User: The target is a DUF6916 domain-containing protein from Chloroflexota.

Target sequence: MLDKMTKDSFEPYVNQIFNLDLDGQGLVPLQLTSVVSHPAYSGYQRAAPEGATLRQEGFTLTFRGPTRPALPQRMYNLAHESIGKLDMIFLVPVGEDGHGRIYEAVFN

Starting antibody Fv: VH: EVQLVQSGAEVKKPGSSVKVSCKASGGNFRLFEISWVRQAPGQGLEWMGGYNPLRGTTNYAQKFQGRVTITADESTSTAYMELSSLRSEDTAVYYCARSIVLEDEEDEDDLTPLYYWGQGTLVTVSS VL: DIQMTQSPSSLSASVGDRVTITCRASQSISRALNWYQQKPGKAPKLLIYDADWLYSGVPSRFSGSGSGTDFTLTISSLQPEDFATYYCQQDNNYPFTFGQGTKLEIK

Computed backbone of the complex, before any changes:
Amino acid sequence: MLDKMTKDSFEPYVNQIFNLDLDGQGLVPLQLTSVVSHPAYSGYQRAAPEGATLRQEGFTLTFRGPTRPALPQRMYNLAHESIGKLDMIFLVPVGEDGHGRIYEAVFN
Amino acid sequence: EVQLVQSGAEVKKPGSSVKVSCKASGGNFRLFEISWVRQAPGQGLEWMGGYNPLRGTTNYAQKFQGRVTITADESTSTAYMELSSLRSEDTAVYYCARSIVLEDEEDEDDLTPLYYWGQGTLVTVSS
Amino acid sequence: DIQMTQSPSSLSASVGDRVTITCRASQSISRALNWYQQKPGKAPKLLIYDADWLYSGVPSRFSGSGSGTDFTLTISSLQPEDFATYYCQQDNNYPFTFGQGTKLEIK
């Protein structure tokens, strides 16, 4: 599911709404504001040097959500109109601005 | 899906009381704050009070303090609003509505909009 | 109690028009402002919450803006099904007060 996704899987949908399902109680909209890649690790103690890479390029999704509710750090199920279901997304609250709360989901 | 079903219309005499029920289905009853909102004929919406099942607490608008009682029965997922000493100006449609309460240490962070509304209960107060 | 004042009380507009409804709070409510739509004989339904967050299933022609005391609901291209009364409501402090409503009529 998510293990095959890359930065390019999300980049077309920056500024679009992903709906977070609060355990069947209601939906909280999250706007995807950025997708930023990480450098791949230069691992020298990894077990698969024979043409296999243990680490793909990572990336971070940044979301802006409403000031309320304040979502605690945990796994959530999200959905996007075009992408479909995005289950078990680990969201980390990282701040707040005058327009809402900021969350990150890191993919390594 | 979350649904709220309210009890049927009532006709009451001045000075009496009315008790309106609001049965919830879907979701976890403890994770919803139940609000009561009324609307007199041709008038706007008026928030009367709310019940937070997680904390077991109630809040009432000052206008209704002393006349309104909001209770709930978690075993039946039903909230109740009782309004006493009825007057003709209490003729209105009474709505129950639900917001979502998140489990954490601070109640104020759980304040959310009224996502789900019951169908309304007409209460008519006339001699 | 926080008083919520809507303007205008009523308006008429044609299909395709841009419509703007304002809501003013008697004190700062930060972003704790919700918008509801109510059609005759029906319960209200949530359109927008936390000032500018569109609720799921609400058409994108609806938008909200504002913070502090002054808030706006905009319908960018009015449709026949948008005939309704619109209410703002603050949920910053108990009691969660509503504006008096704005009745929108389609010409």
């Amino acid at each position: 599911m998510l293990d095959k996704m890359t930065k390019d899987s999300f980049e077309p949908y920056v500024n679009q709404i992903f709906n977070l399902d609060l355990d069947g109680q209601g939906l909280v909209p999250l706007q995807l504001t950025s997708v930023v890649s990480h450098p791949a690790y230069s691992g020298y103690q990894r077990a698969a040097p024979e043409g296999a890479t243990l680490r793909q390029e990572g990336f971070t999704l940044t979301f802006r959500g409403p000031t309320r509710p304040a979502l605690p750090q945990r796994m959530y199920n999200l959905a996007h109109e075009s992408i479909g279901k995005l289950d078990m997304i680990f969201l980390v609250p990282v701040g707040e601005d005058g327009h809402g709360r900021i969350y990150e989901a890191v993919f390594n | 899906e979350v649904q709220l079903v309210q009890s049927g219309a009532e006709v009451k005499k001045p000075g009496s009381s009315v008790k309106v029920s609001c049965k919830a289905s879907g979701g976890n009853f403890r994770l919803f704050e139940i609000s009561w909102v009324r609307q007199a004929p041709g008038q706007g919406l008026e928030w009367m009070g709310g019940y937070n099942p997680l904390r077991g607490t109630t809040n009432y608008a000052q206008k209704f303090q002393g006349r309104v009682t909001i209770t709930a029965d978690e075993s039946t997922s039903t909230a109740y609003m009782e309004l006493s000493s009825l007057r003709s100006e209490d003729t209105a449609v009474y709505y129950c509505a639900r917001s979502i309460v998140l489990e954490d240490e601070e109640d104020e962070d759980d304040l959310t909009p009224l996502y789900y509304w019951g169908q309304g209960t007409l209460v008519t107060v006339s001699s | 109690d926080i008083q919520m004042t809507q303007s205008p009380s009523s308006l008429s507009a044609s299909v395709g028009d841009r419509v703007t409804i304002t809501c003013r709070a008697s004190q700062s409510i930060s972003r704790a402002l919700n918008w509801y739509q109510q059609k005759p004989g029906k319960a209200p339904k949530l359109l927008i919450y936390d000032a500018d967050w569109l609720y799921s299933g609400v058409p994108s022609r609806f938008s909200g803006s504002g913070s502090g005391t002054d808030f706006t609901l905009t319908i960018s291209s009015l449709q026949p099904e948008d005939f309704a009364t619109y209410y703002c409501q603050q949920d910053n402090n108990y009691p969660f007060t509503f504006g008096q409503g704005t009745k929108l009529e389609i010409k």

All structures and binding effects here are predictions from modelled interfaces, not measurements.

Numbering each chain sequentially, what does light Asp50Phe do?

Expert: It is predicted to be very harmful. In CDR-L2, Asp50 rests against target Pro66 and Thr67 and hydrogen-bonds to both the backbone and side chain of that threonine. A phenyl ring cannot make those bonds, which may be why the variant has no reliable modelled pose. The starting design remains the baseline.

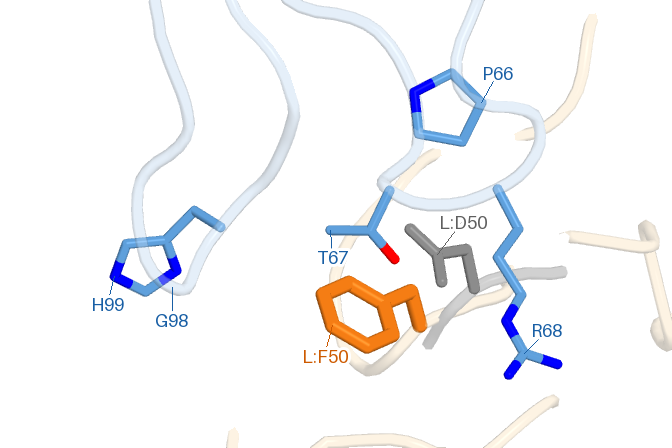
Light Asp50Phe near target Pro66, Thr67 and Arg68, with the old side chain gray, the new one orange and target residues blue. Only one of the repeated predictions is pictured each time, with dashes for its possible hydrogen bonds; the text counts only contacts that most of the models share.

User: What about light Trp53Leu?

Expert: This variant scores above the baseline and replaces it. Trp53, also in CDR-L2, covers target Pro29, Arg64, Gly65 and Pro66. Leucine keeps these contacts except for Arg64, which now forms a salt bridge with light Asp52. Light Tyr49 gains a hydrogen bond to the target Arg68 backbone, and heavy Tyr116 meets target Gly26. The smaller side chain probably preserves nonpolar packing while letting its neighbours approach.

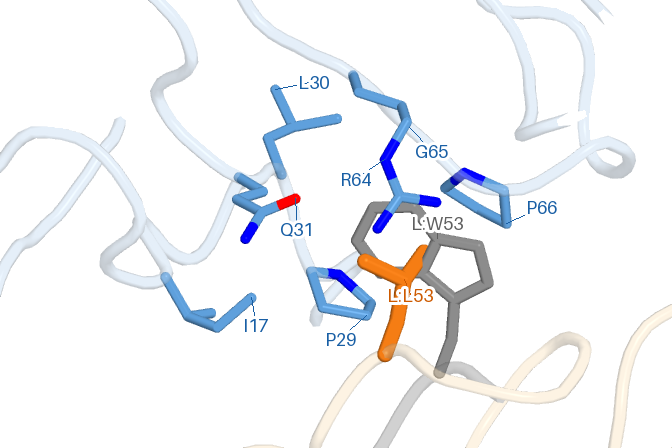
Light Trp53Leu beside target Pro29, Arg64, Gly65 and Pro66.

User: And heavy Glu33Phe?

Expert: It is predicted to be very helpful and joins light Leu53 in the baseline. Neither side chain at this CDR-H1 position touches the target consistently. Elsewhere, heavy Asp110 gains contact with target Arg68, heavy Tyr115 takes over from Tyr116 against target Gly26, and heavy Phe32 leaves target Gln25. Trading a charge for an aromatic ring may reposition the loops, but the contacts do not explain so large a gain.

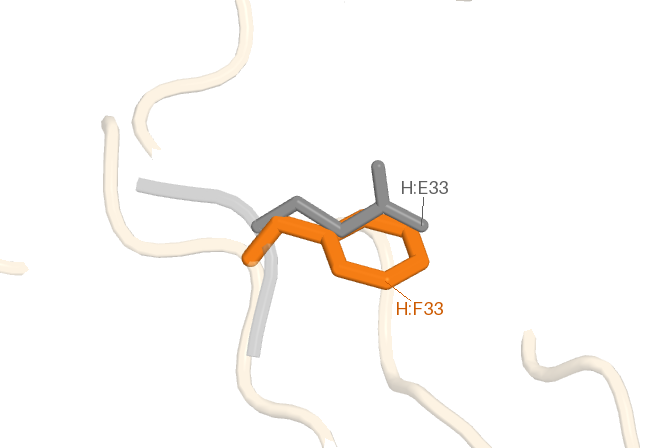
Heavy Glu33Phe, with no target residue close enough to draw.

User: How does heavy Asp107Glu + light Leu53Trp + light Asn93Gly fare?

Expert: It scores far below the baseline and is dropped. In CDR-H3, Glu107 grazes target Ala70 and Arg101, whereas aspartate has no stable contact. Position 93 in CDR-L3 has none either way. Light Trp53 reaches target Arg64 again, and despite some added packing elsewhere, the light Asp52 salt bridge and light Tyr49 hydrogen bond disappear. Tryptophan is a plausible cause, though this variant cannot separate the substitutions.

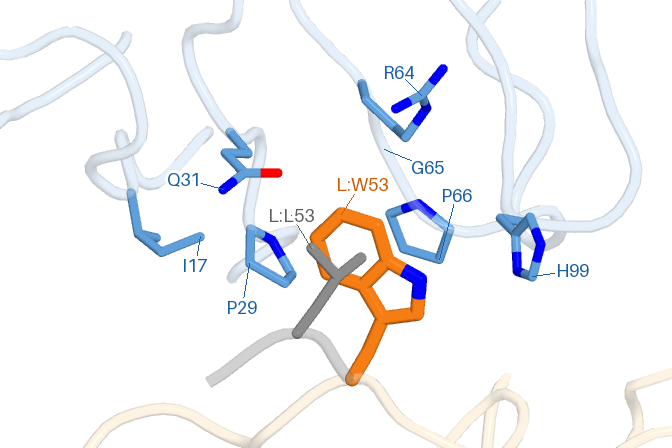
Light Leu53Trp near target Pro29, Arg64 and Pro66.

User: What happens with heavy Asp110Asn + heavy Tyr115Asp + light Leu53Trp?

Expert: The combination is predicted to be harmful, so the baseline stands. In CDR-H3, Asn110 keeps aspartate's contact with target Pro69 and its bond to the Ala70 backbone, while its other packing shifts from target Arg68 to Ala70. Heavy Tyr115 lies against target Gly26 and bonds to the Leu27 backbone; the shorter aspartate does neither. With light Trp53, the bonds from light Asp52 and Tyr49 are again missing. Either set of losses could contribute.

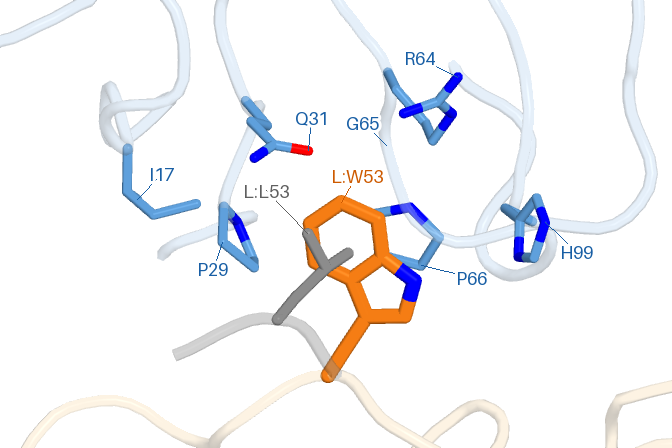
Light Leu53Trp alongside target Arg64, Gly65 and Pro66.

User: What does heavy Leu111Asp do?

Expert: It scores far below the baseline and is not kept. Leu111 only brushes target Arg68, yet aspartate leaves the complex without a dependable pose. Leucine may help shape CDR-H3, an already acidic loop that could tolerate another charge poorly.

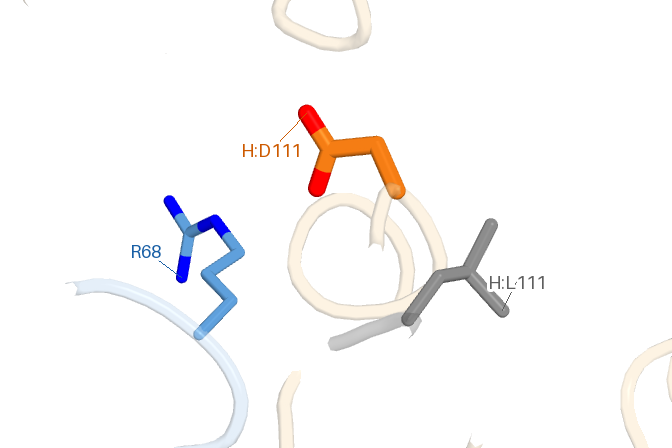
Heavy Leu111Asp beside target Arg68.

User: How about light Asp50Phe on the current baseline?

Expert: Again it is predicted to be very harmful, and aspartate stays. Light Asp50 still touches target Pro66 and hydrogen-bonds to Thr67, and the phenylalanine variant cannot be placed with confidence. The substitutions adopted so far apparently do not compensate for losing those bonds.

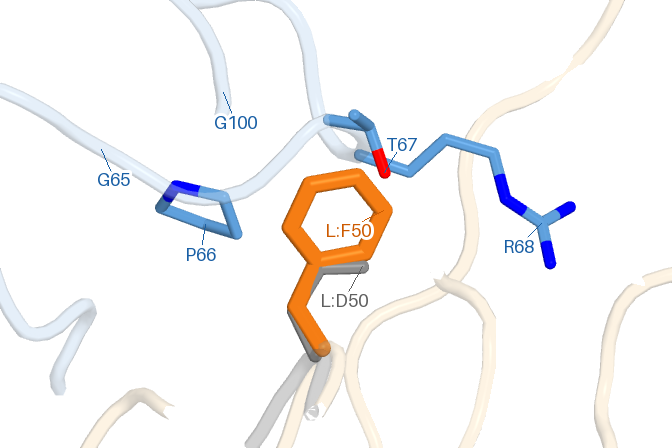
Light Asp50Phe laid onto the earlier design's pose, near target Pro66, Thr67 and Gly100.

User: And light Leu53Ile?

Expert: It scores far below the baseline, which keeps leucine. Leucine fits against target Pro29, Gly65 and Pro66, while isoleucine yields no trustworthy pose. Both are nonpolar and equal in size, so shape is the likely issue: isoleucine branches closer to the backbone.

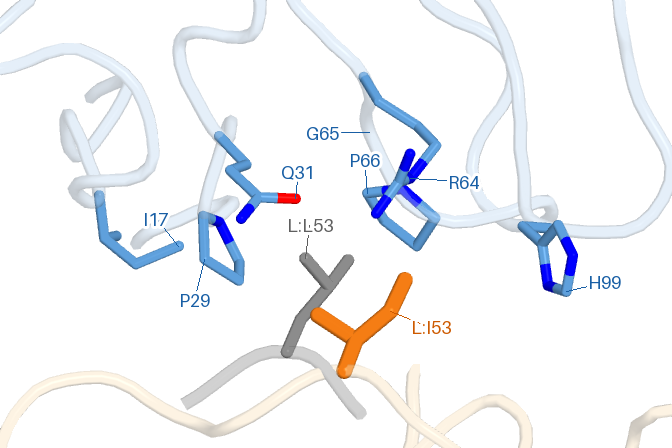
Light Leu53Ile near target Pro29, Gly65 and Pro66.

User: What is the effect of light Ser56Leu?

Expert: It is predicted to be very harmful and is discarded. Both side chains at this CDR-L2 position only skim target Asn19 and Leu27. A small polar residue may suit the interface edge better, but the contacts offer no explanation.

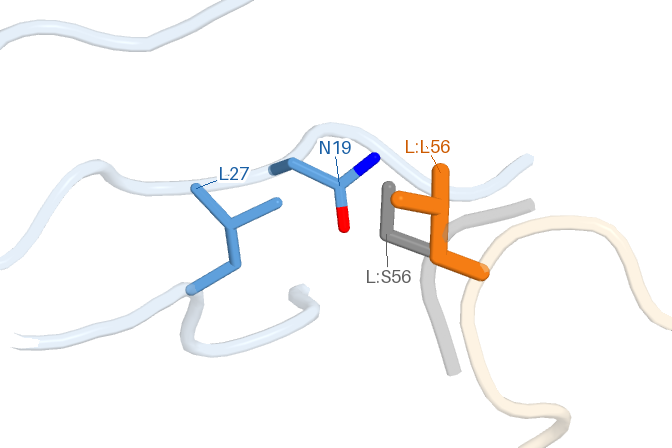
Light Ser56Leu beside target Asn19 and Leu27.

User: What about heavy Arg98Glu?

Expert: It is predicted to be harmless, with no gain to carry forward. At the base of CDR-H3, arginine hydrogen-bonds to the target Gln25 backbone, while glutamate hardly reaches that residue. The salt bridge between light Asp91 and target Arg68 also goes, suggesting that neither interaction is essential here.

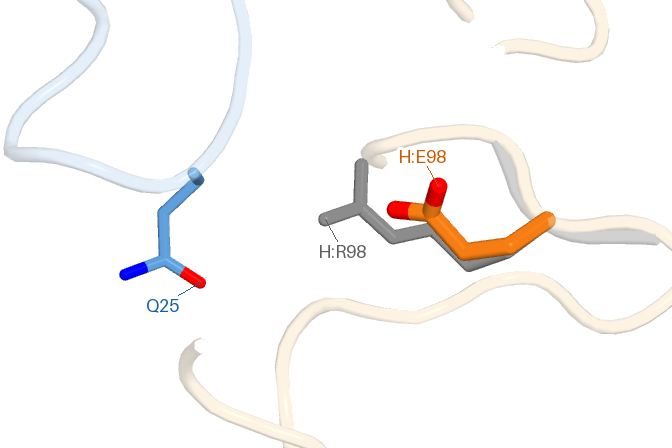
Heavy Arg98Glu beside target Gln25.

User: And heavy Asp107Ser?

Expert: It scores about level with the baseline, which stays. Neither residue holds a lasting target contact, so this CDR-H3 charge seems dispensable in this setting.

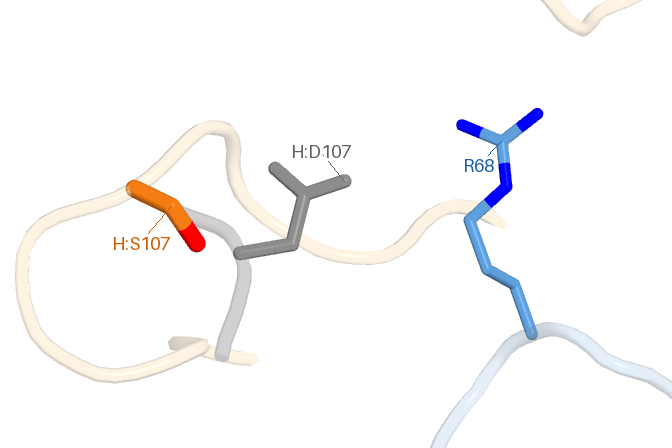
Heavy Asp107Ser near target Arg68.

User: How does heavy Glu106Asp compare?

Expert: It is predicted to be harmless but no better, and is not adopted. The substitution shortens a CDR-H3 side chain while preserving its charge, and neither version steadily engages the target.

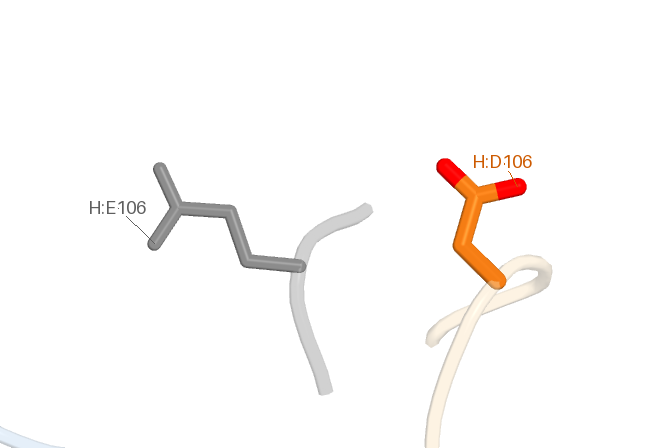
Heavy Glu106Asp, with the old binder laid onto the new pose and no target residue close enough to draw.

User: What does light Leu53Trp do alone?

Expert: It scores far below the baseline, so leucine remains. Tryptophan adds target Gln31 and Arg64 to the surface leucine covers. However, light Asp52 loses its salt bridge to target Arg64, light Tyr49 loses its bond to the target Arg68 backbone, and heavy Asp110 loses its packing on that arginine. This isolates tryptophan as harmful, probably because its bulk disrupts neighbouring interactions.

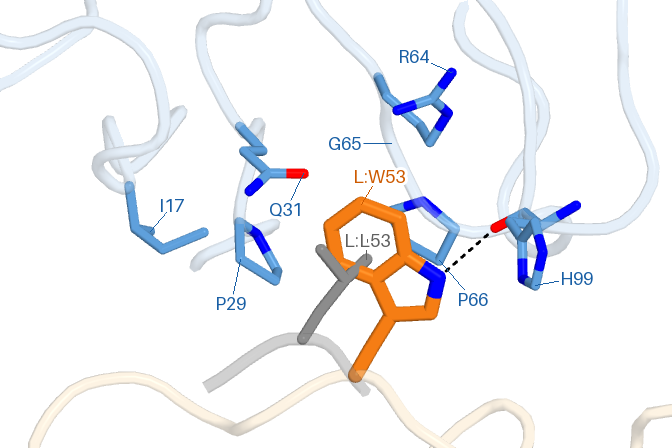
Light Leu53Trp near target Pro29, Gln31, Arg64 and Pro66.

User: What about light Tyr49Ser?

Expert: It is predicted to be very harmful and is left out. This framework tyrosine lies against target Pro29 and Pro66 and bonds to the Arg68 backbone, whereas serine barely reaches Pro29. Light Ser56 gains a bond to target Asn19, but heavy Ile100 and Asp110 lose packing against target Leu22 and Arg68, respectively. Aromatic rings pair well with prolines, and serine's hydroxyl probably lacks the reach to replace tyrosine's.

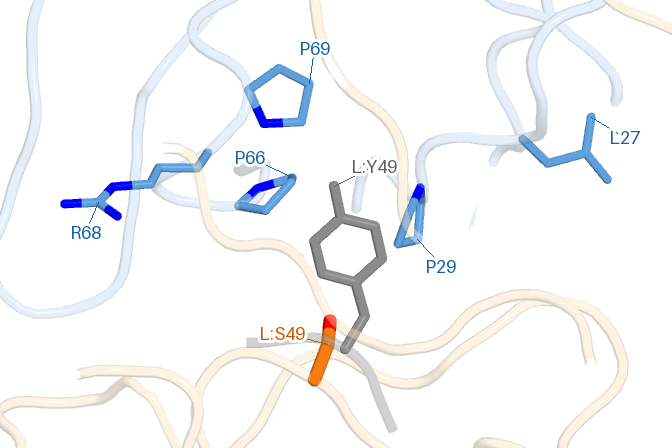
Light Tyr49Ser near target Pro29, Pro66 and Arg68.

User: And heavy Asp110Asn + light Asp50Phe + light Asp91Asn?

Expert: This variant scores above the baseline and takes its place. Light Phe50 gives up the hydrogen bonds to target Thr67 but spreads across Gly65, Pro66, Thr67 and Gly100. In CDR-L3, Asn91 keeps a backbone hydrogen bond to target Arg68 and loses the salt bridge, while heavy Asp107 forms one with that arginine. Heavy Asn110 shifts its packing from target Arg68 to Ala70, retaining the Pro69 contact and Ala70 backbone bond. Light Arg31 loses its bond to the target His99 backbone.

Since light Phe50 alone is very harmful in the predictions, its effect depends on its companions. Removing nearby negative charges may let the loops accommodate the ring, but no single substitution can take the credit.

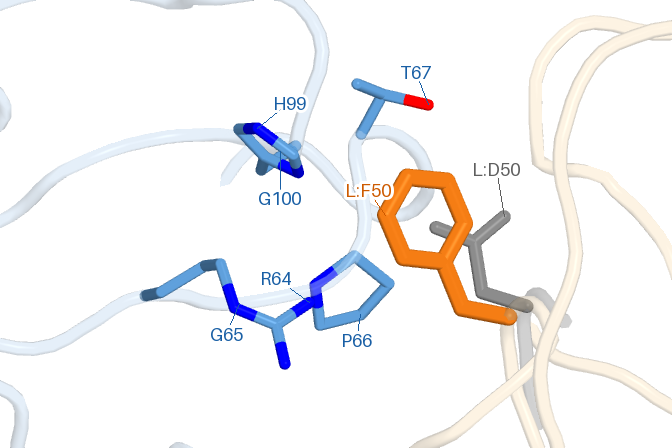
Light Asp50Phe near target Gly65, Pro66, Thr67 and Gly100.

User: Which design is best overall?

Expert: The design carrying heavy Glu33Phe + Asp110Asn and light Asp50Phe + Trp53Leu + Asp91Asn scores far above the start and has a confidently predicted interface.

Its sequence: VH: EVQLVQSGAEVKKPGSSVKVSCKASGGNFRLFFISWVRQAPGQGLEWMGGYNPLRGTTNYAQKFQGRVTITADESTSTAYMELSSLRSEDTAVYYCARSIVLEDEEDEDNLTPLYYWGQGTLVTVSS VL: DIQMTQSPSSLSASVGDRVTITCRASQSISRALNWYQQKPGKAPKLLIYFADLLYSGVPSRFSGSGSGTDFTLTISSLQPEDFATYYCQQNNNYPFTFGQGTKLEIK

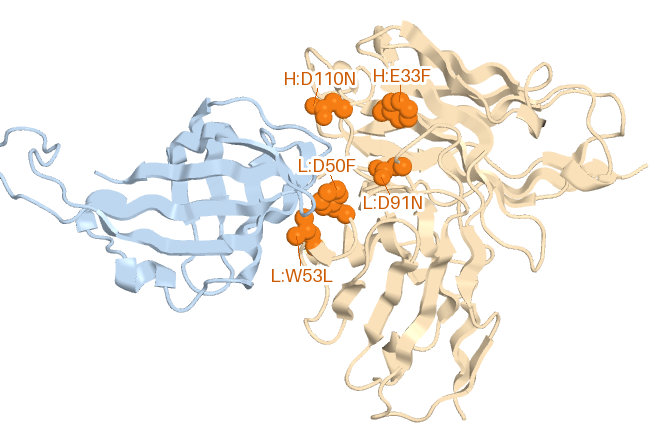
The whole final complex, with the target pale blue, the binder pale orange and side chains that differ from the start as orange spheres.

User: What does this target want from a binder?

Expert: Against target Pro29, Gly65 and Pro66, the predictions favor closely fitted packing: tyrosine at light 49 and leucine at light 53, with light Asp52 free to pair with target Arg64. At light 50, they favor hydrogen-bonding aspartate over phenylalanine alone, but prefer phenylalanine combined with asparagines at light 91 and heavy 110.

On the heavy chain, the favored design covers target Leu22 and Pro69 with nonpolar Ile100 and Leu102, and bonds to the target backbone through Asn110, Tyr115 and Tyr116. Heavy Phe33, heavy Leu111 and light Ser56 are preferred despite little direct contact. Heavy 98, 106 and 107 tolerate the single substitutions tried, though those precede Asp107's salt bridge.

The predictions argue against tryptophan or isoleucine at light 53, serine at light 49, leucine at light 56 and aspartate at heavy 111.